Designing a minibinder against a bacterial EVE domain

A tyrosine on one of the target's helices stands at the centre of this site, offering a broad ring to pack against and a hydroxyl for hydrogen bonding. The target is a bacterial EVE domain-containing protein, and the binder is a helical miniprotein of 64 residues. Every structure and outcome here is a computational prediction, untested in the laboratory.

Target sequence: MTEKQQVRYWSLKSEPSSYSFSQLIAEKKTTWEGVRNPEARYYLGQMQLGDLAFFYHSNQGKEIVGIARICRTAHADPTSPEKWIAVEVEPVMPLNQPVSLTLLKATPALDKMVLVRRSRLSVAPVTEEEFKIVLHLGNTQLIL

Starting binder: EKKKEEEFDNEKFFEEIFDEIDYEEIQKLHKKYPINNMSYDEMVKVFKKFYEDYKKEKKKKKKQ

Modelled complex:
Amino acid sequence: MTEKQQVRYWSLKSEPSSYSFSQLIAEKKTTWEGVRNPEARYYLGQMQLGDLAFFYHSNQGKEIVGIARICRTAHADPTSPEKWIAVEVEPVMPLNQPVSLTLLKATPALDKMVLVRRSRLSVAPVTEEEFKIVLHLGNTQLIL
Amino acid sequence: EKKKEEEFDNEKFFEEIFDEIDYEEIQKLHKKYPINNMSYDEMVKVFKKFYEDYKKEKKKKKKQ
């Protein structure tokens, strides 16, 4: 029928001691820089304005805590501009309840998420179904 | 005895793909299999076949 711009869904991993979702809220946006994995670079390059991303606290957190939105598409990463790229993200809202890695693994529709299965990958795609189920588990109604 | 020693190392597999294959070729794959429409198991299956086909095609064209 007609062509519609479909929002894509992603996940972004950050150690909360390095950069937390609370810091993103306070700063209102940030450059998602320092990505040095070629697969993650590829995913950053595929992102479009308005795409949504789960903000996942890695290491000590191991939980999805919030939702970010892509507000600037791929551009040269200022920390290594010759090869690497970054995007800019802004906060949308926190989840009402964080969704732990343990809960993701225990949920049949979610235990095959790339986020769950690729422990060393900091930027990953998420399906629309996975995104909606995570929101449900987080008791969160997305408000754009 | 059950052991994890035979577990497929997906991190190394994807590292090899994204190190060896130009992003334009990977983008062609995603025109047929959109990146955000696949579960991880589906993604692994699609990329395994893609990588095997890519390696066969490269050998047939054999160029430095």

That tyrosine is the target's Tyr42. The binder surrounds it with Phe18 from helix 1, with Tyr23, Ile26, Gln27 and His30 from helix 2, and with Ile35 from the following loop. The site also has a basic patch, made of the target's Lys112, Arg117 and Arg118, which meets the binder's Glu11 and Phe14 on helix 1 and its Tyr40 and Asp41 on helix 3.

Each mutant carries one or more swaps and is compared with the parent, the best design so far. Its swaps are kept only if it comes out ahead.

D19A is predicted to diminish binding. The binder's Asp19, on helix 1, only grazes the target's Pro38, yet with alanine there the complex cannot be modelled reliably. So light a contact does not explain the loss, though the carboxylate may matter within the binder itself.

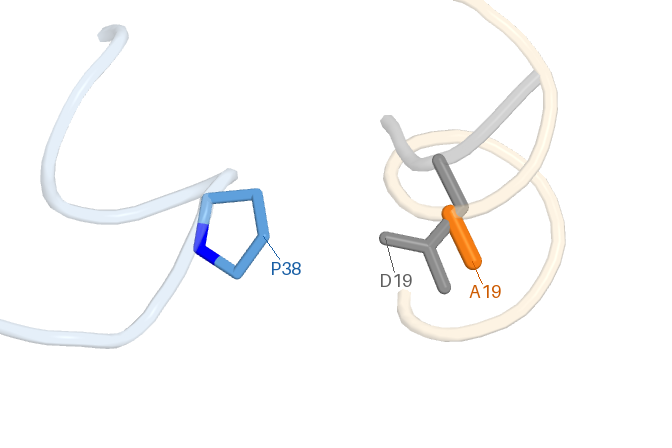
D19A near the target's Pro38, with the old side chain gray, the new one orange and target residues blue. These views use one predicted model apiece and draw its polar contacts as dashes; only those that persist from model to model count as bonds in the text.

N36E+Y40W is predicted to bind far worse, and no dependable arrangement emerges. In the parent, the binder's loop residue Asn36 lies against the target's Arg8 and Trp10 and hydrogen bonds to the backbone of its Tyr9. The binder's Tyr40 rests on the target's Val114, Arg117 and Arg118. A longer, charged side chain may spoil the first site, or a bulky indole may crowd the second.

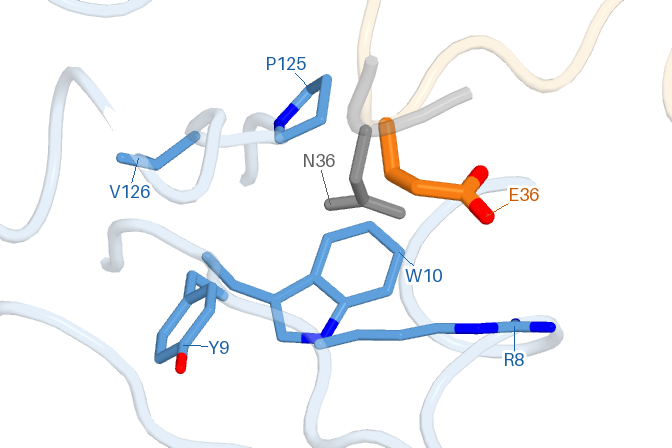
N36E with the target's Arg8, Tyr9 and Trp10.

For F14Y+D41K, predicted affinity is much lower, and the binder's placement becomes uncertain. Its Phe14 normally packs against the target's Glu39 and Arg118, while its Asp41 touches the target's Lys112 and forms a salt bridge with Arg117. Lysine would bring positive charge into that basic patch. This is a plausible culprit, but the added hydroxyl at position 14 cannot be cleared.

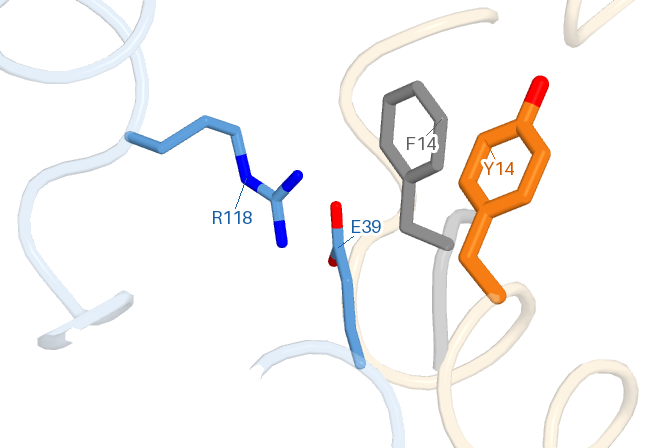
F14Y, laid onto the parent's pose, with the target's Glu39 and Arg118.

E11P is predicted to be strongly deleterious, leaving no trustworthy model of the complex. Proline removes the carboxylate that pairs the binder's Glu11 with the target's Arg118. It also lacks a backbone NH and restricts the chain, so it may distort helix 1 as well.

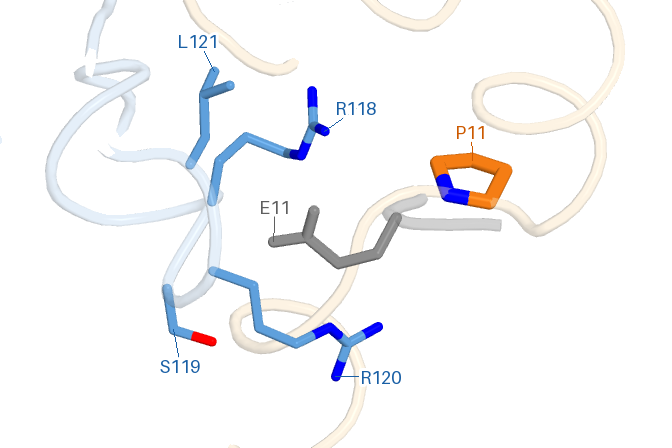
E11P, laid onto the parent's pose, with the target's Arg118, Ser119 and Arg120.

K3R is predicted to boost binding and becomes the parent. Lys3, near the binder's N terminus, has no consistent target contact, and the new arginine sits near the target's Arg117, a like charge. Any benefit is probably indirect. The binder shifts, so that its Glu7 forms a salt bridge with Arg117 and its His30 hydrogen bonds to the target's Gln46. In exchange, its Asn36 lets go of the target's Tyr9 and Trp10, and its Tyr40 leaves the target's Val114.

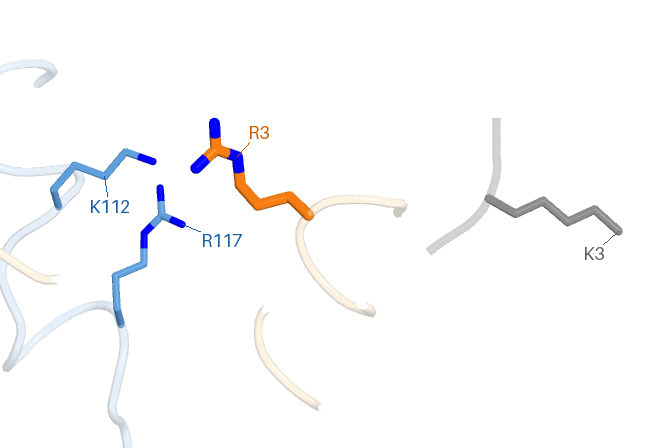
K3R, with the old binder laid onto the new pose, near the target's Lys112 and Arg117.

E11D+N36F is inferior by the score. The binder's shorter Asp11 keeps the salt bridge to the target's Arg118 and adds one to Arg120, but approaches the negative Glu39. At binder position 36, phenylalanine spreads beyond the target's Arg8 to Trp10, Tyr42, Tyr43, Gln46 and Pro125. The binder moves, losing its Glu7 salt bridge and the contact of its Ile35 with the target's Tyr42. A side chain can gain neighbours while the design as a whole loses ground.

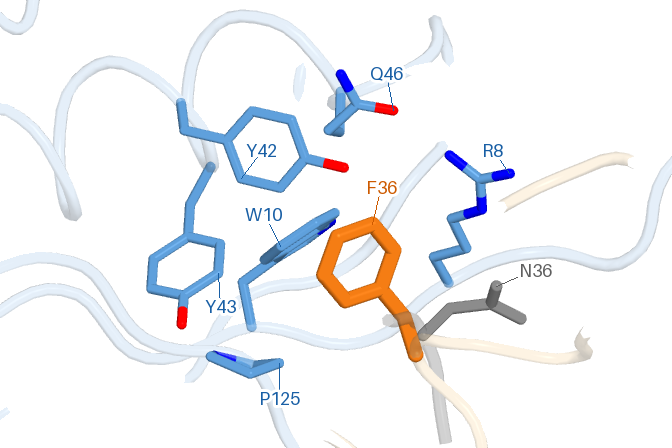
N36F among the target's Arg8, Trp10, Tyr42, Tyr43, Gln46 and Pro125.

H30E+M43F is predicted to diminish binding sharply, and the model cannot place it with confidence. The parent's His30 hydrogen bonds to the target's Arg8 and Gln46, while its Met43, on helix 3, fits against the target's Tyr43, Val114 and Pro125. Glutamate may not reproduce the imidazole's bonds, and a rigid phenyl ring may not fit where flexible methionine does. Either could be responsible.

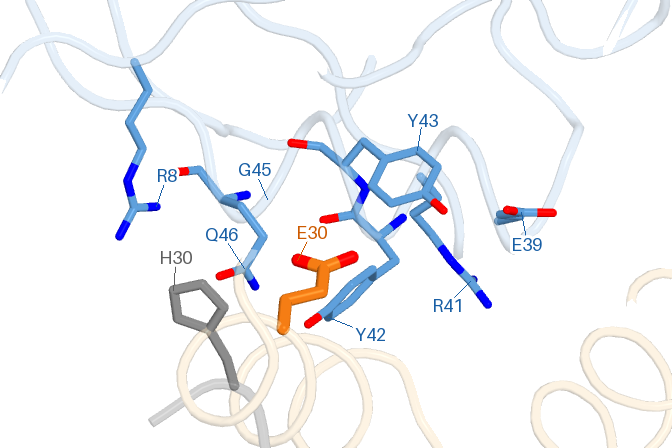
H30E, laid onto the parent's pose, with the target's Arg8, Tyr42 and Gln46.

With I26F+M38Q, predicted affinity is far lower and the binding mode is unresolved. The binder's Ile26 packs directly on the target's Tyr42, where a ring could be too large. Its Met38, in the loop before helix 3, merely brushes the target's Val114, Pro125 and Thr127.

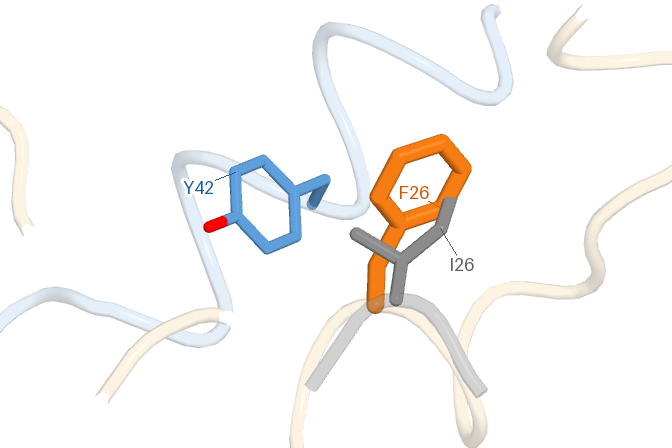
I26F, laid onto the parent's pose, beside the target's Tyr42.

M38Q alone is also predicted to bind much worse, again without a reliable complex. This swap is therefore enough to account for the preceding result, which says little about I26F. The methionine's faint target contacts do not explain so large an effect. Perhaps it supports the binder's own loop in a way that polar glutamine cannot.

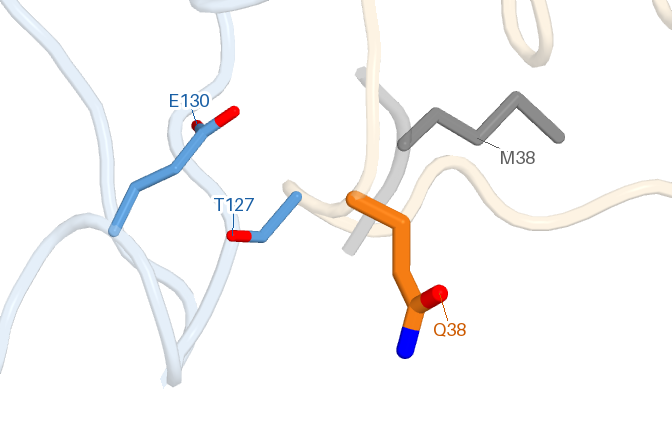
M38Q, laid onto the parent's pose, near the target's Thr127 and Glu130.

M38F is predicted to be heavily deleterious. Phenylalanine only skims the target's Thr127, and the binder shifts. Its Asn36 regains the target's Tyr9 and Trp10, but its Ile35 comes off Tyr42 and its Asn37 off Thr127. Since both a polar and an aromatic replacement fare badly, position 38 seems to need methionine's particular shape and flexibility, beyond simple hydrophobicity.

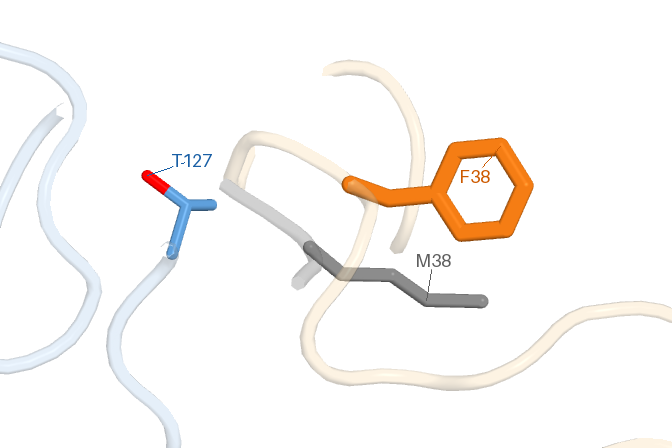
M38F near the target's Thr127.

R3I+I26Y is far inferior by the score and yields no credible docking. Isoleucine removes the binder's Arg3, whose arrival helped earlier, while tyrosine puts a large ring where its Ile26 meets the target's Tyr42. Crowding is possible, but the two effects cannot be separated.

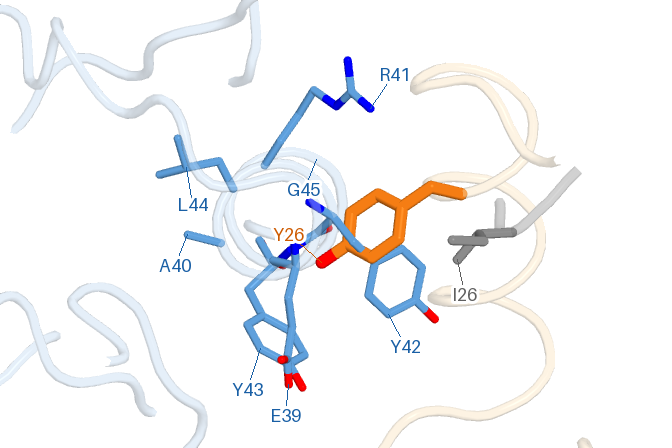
I26Y, laid onto the parent's pose, with the target's Tyr42 and its neighbours.

F47V is predicted to bind worse. The binder's Phe47, on helix 3, packs against the target's Tyr42. Valine still reaches that ring, but the binder adopts a different pose. The larger side chain probably fills space that keeps the helices seated around the tyrosine.

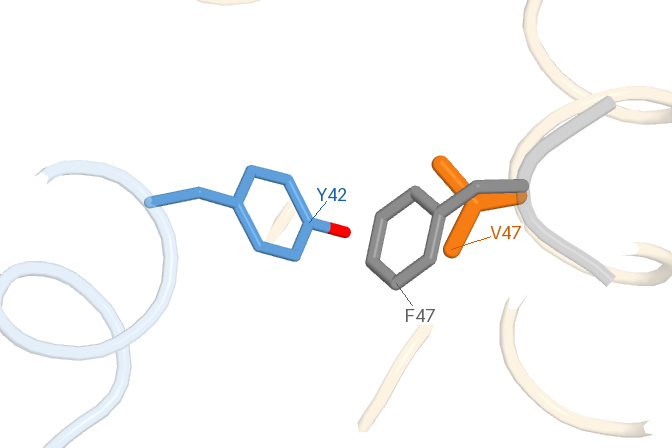
F47V, with the old binder laid onto the new pose, beside the target's Tyr42.

Y40K is predicted to diminish binding greatly, with no well-defined complex remaining. The parent's Tyr40 makes a backbone-to-backbone hydrogen bond with the target's Lys112 and packs against Lys112, Arg117 and Arg118. An aromatic face suits such cationic side chains, whereas lysine would be expected to repel them.

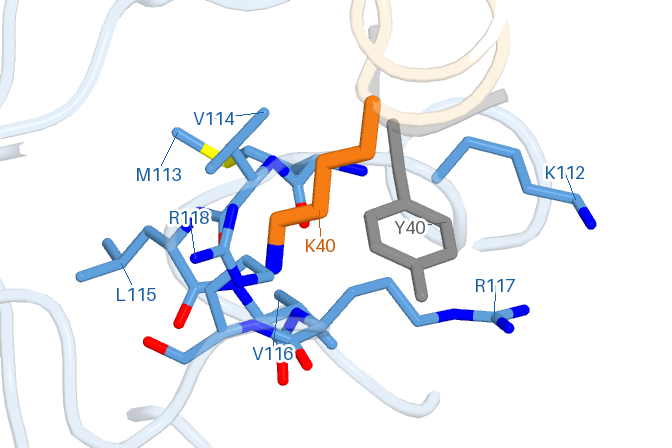
Y40K, laid onto the parent's pose, with the target's Lys112, Val114, Arg117 and Arg118.

Predicted affinity is lower for Q27L+Y33T. The binder's Gln27 has only glancing contact with the target's Tyr42 and Gln46, and leucine packs more firmly on Tyr42. However, the binder's Phe47 loses that same ring, although its Tyr40 recovers the target's Val114. Binder position 33 makes no lasting target contact with either side chain, so any effect of that swap is probably indirect.

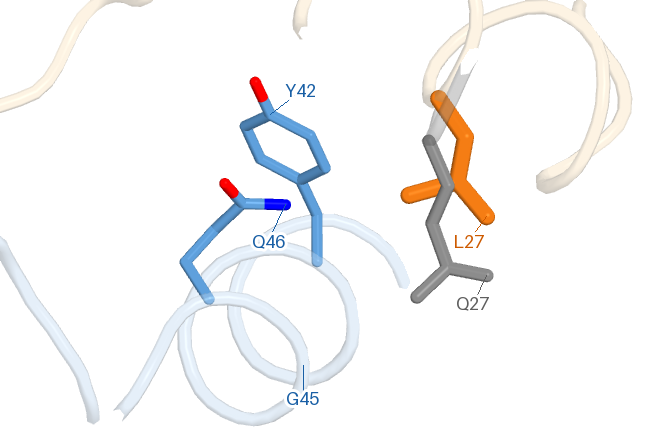
Q27L with the target's Tyr42, Gly45 and Gln46.

N37Q+Y40F is predicted to bind far better and becomes the parent. The binder's Phe40 keeps the backbone bond to the target's Lys112 and the packing on Arg117 and Arg118, and now touches Val114 in place of the Lys112 side chain. A ring without a hydroxyl may suit this partly nonpolar spot. In the binder's loop, Asn37 packs on the target's Thr127 and bonds to the backbone of Glu128, whereas Gln37 only grazes Thr127.

Elsewhere in this mutant, the binder's Glu11 reaches the target's Arg120, its Tyr23 bonds to the backbone of Pro38, and its His30 trades a hydrogen bond with Gln46 for one with Tyr42. Its Arg3 no longer lies close to the target's Arg117, and its Glu7 salt bridge goes too. Neither swap is tested alone, so the credit belongs to the pair.

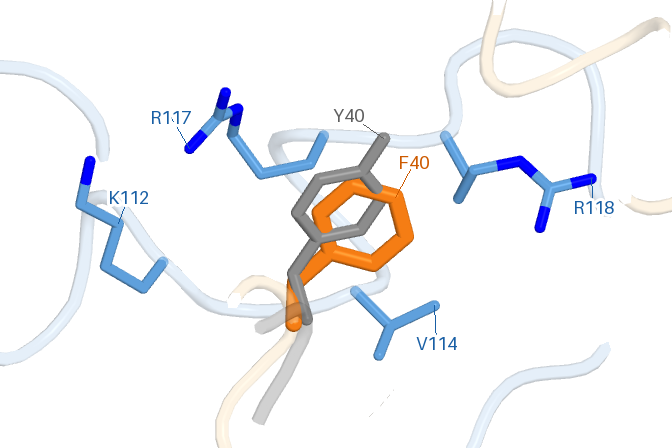
Y40F with the target's Lys112, Val114, Arg117 and Arg118.

E11D+F14L is predicted to be severely deleterious, and the binder finds no convincing position. The parent's Glu11 now forms a salt bridge with the target's Arg118 and hydrogen bonds to the backbone of Ser119 and Arg120. Aspartate may be too short to do all this, and leucine removes the binder ring that lies against the target's Glu39 and Arg118.

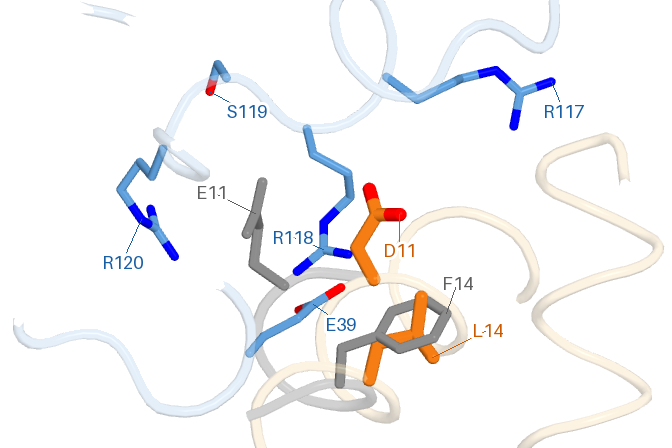
E11D+F14L with the target's Glu39, Arg118, Ser119 and Arg120.

S39G gives a much lower predicted affinity. The binder's Ser39, just before helix 3, hardly meets the target's Lys112, and glycine's contacts are similarly faint. Farther away, the binder's His30 gains the target's Arg8 and Gln46, but its Tyr23 loses Pro38 and Tyr42, and its Ile35 loses Trp10. Serine often caps the start of a helix, so glycine may loosen the junction that positions these groups.

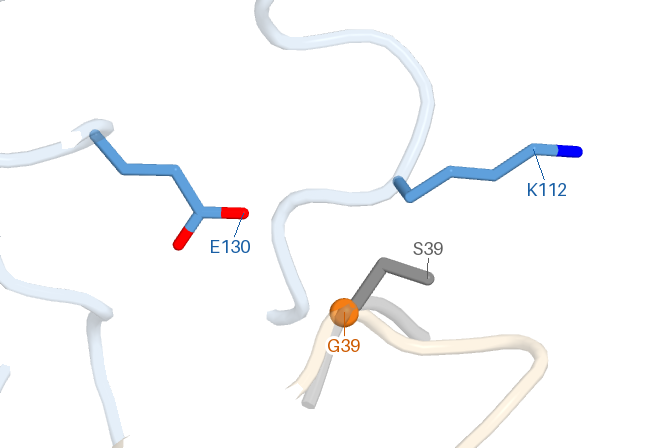
S39G near the target's Lys112 and Glu130.

F14L+Q27D is predicted to bind far worse. The binder's Leu14 keeps the target's Arg118 but loses Glu39. Its Asp27 turns the glutamine's light touch into hydrogen bonds with the target's Tyr42 and Gln46, while its His30 loses the bond to Tyr42. The binder's Glu7 and Glu15 gain salt bridges, but its Phe40 leaves the target's Val114 and its Glu11 stops packing on Arg120. The new polar contacts apparently do not make up for what is lost, though neither swap can be blamed alone.

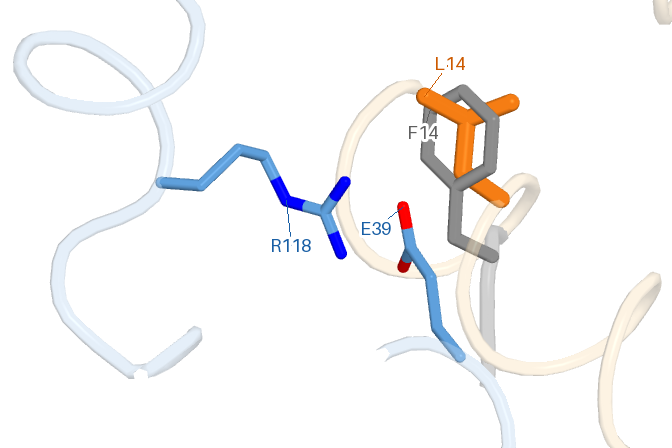
F14L with the target's Glu39 and Arg118.

The best design overall carries K3R+N37Q+Y40F. It is predicted to bind far better than the starting binder, and its interface is modelled with confidence.

Final binder: EKRKEEEFDNEKFFEEIFDEIDYEEIQKLHKKYPINQMSFDEMVKVFKKFYEDYKKEKKKKKKQ

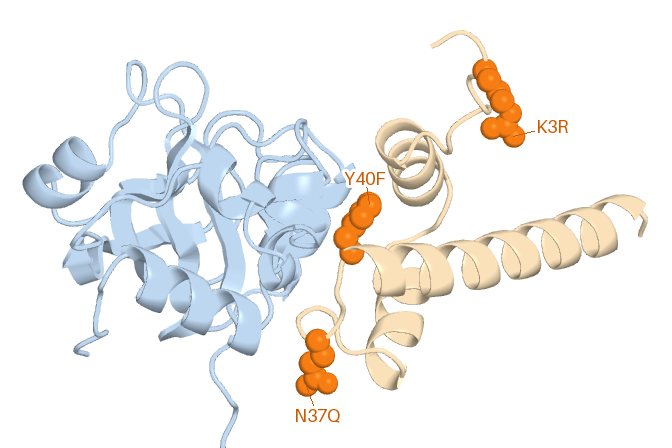
The final complex, with the target pale blue, the binder pale orange and the side chains that differ from the start as orange spheres.

The predictions favor a binder that encloses the target's Tyr42 with aromatic and aliphatic side chains, here Phe18, Tyr23, Ile26 and Ile35, with His30 supplying a hydrogen bond. The binder's small amide Asn36 suits the edge of the target's strand at Tyr9, and its Met43 covers the target's Val114. For the target's basic patch, the favored combination is carboxylates and plain phenyl rings on the binder: Glu11 and Asp41 for salt bridges, Phe14 and Phe40 for packing, and a backbone bond from position 40 to the target's Lys112.

The predictions also favor keeping the binder's Arg3 and Gln37, along with Asp19, Met38, Ser39 and Phe47, although these contribute little direct contact in the final model. They argue against proline at binder position 11, lysine at 40 and glycine at 39. More tentatively, because the evidence comes from paired swaps, they discourage lysine at 41, a shorter acid at 11, leucine at 14 and bulky rings at 26. Extra contacts at one position are a poor guide when they come at the cost of the fit around the target's Tyr42 and its basic patch.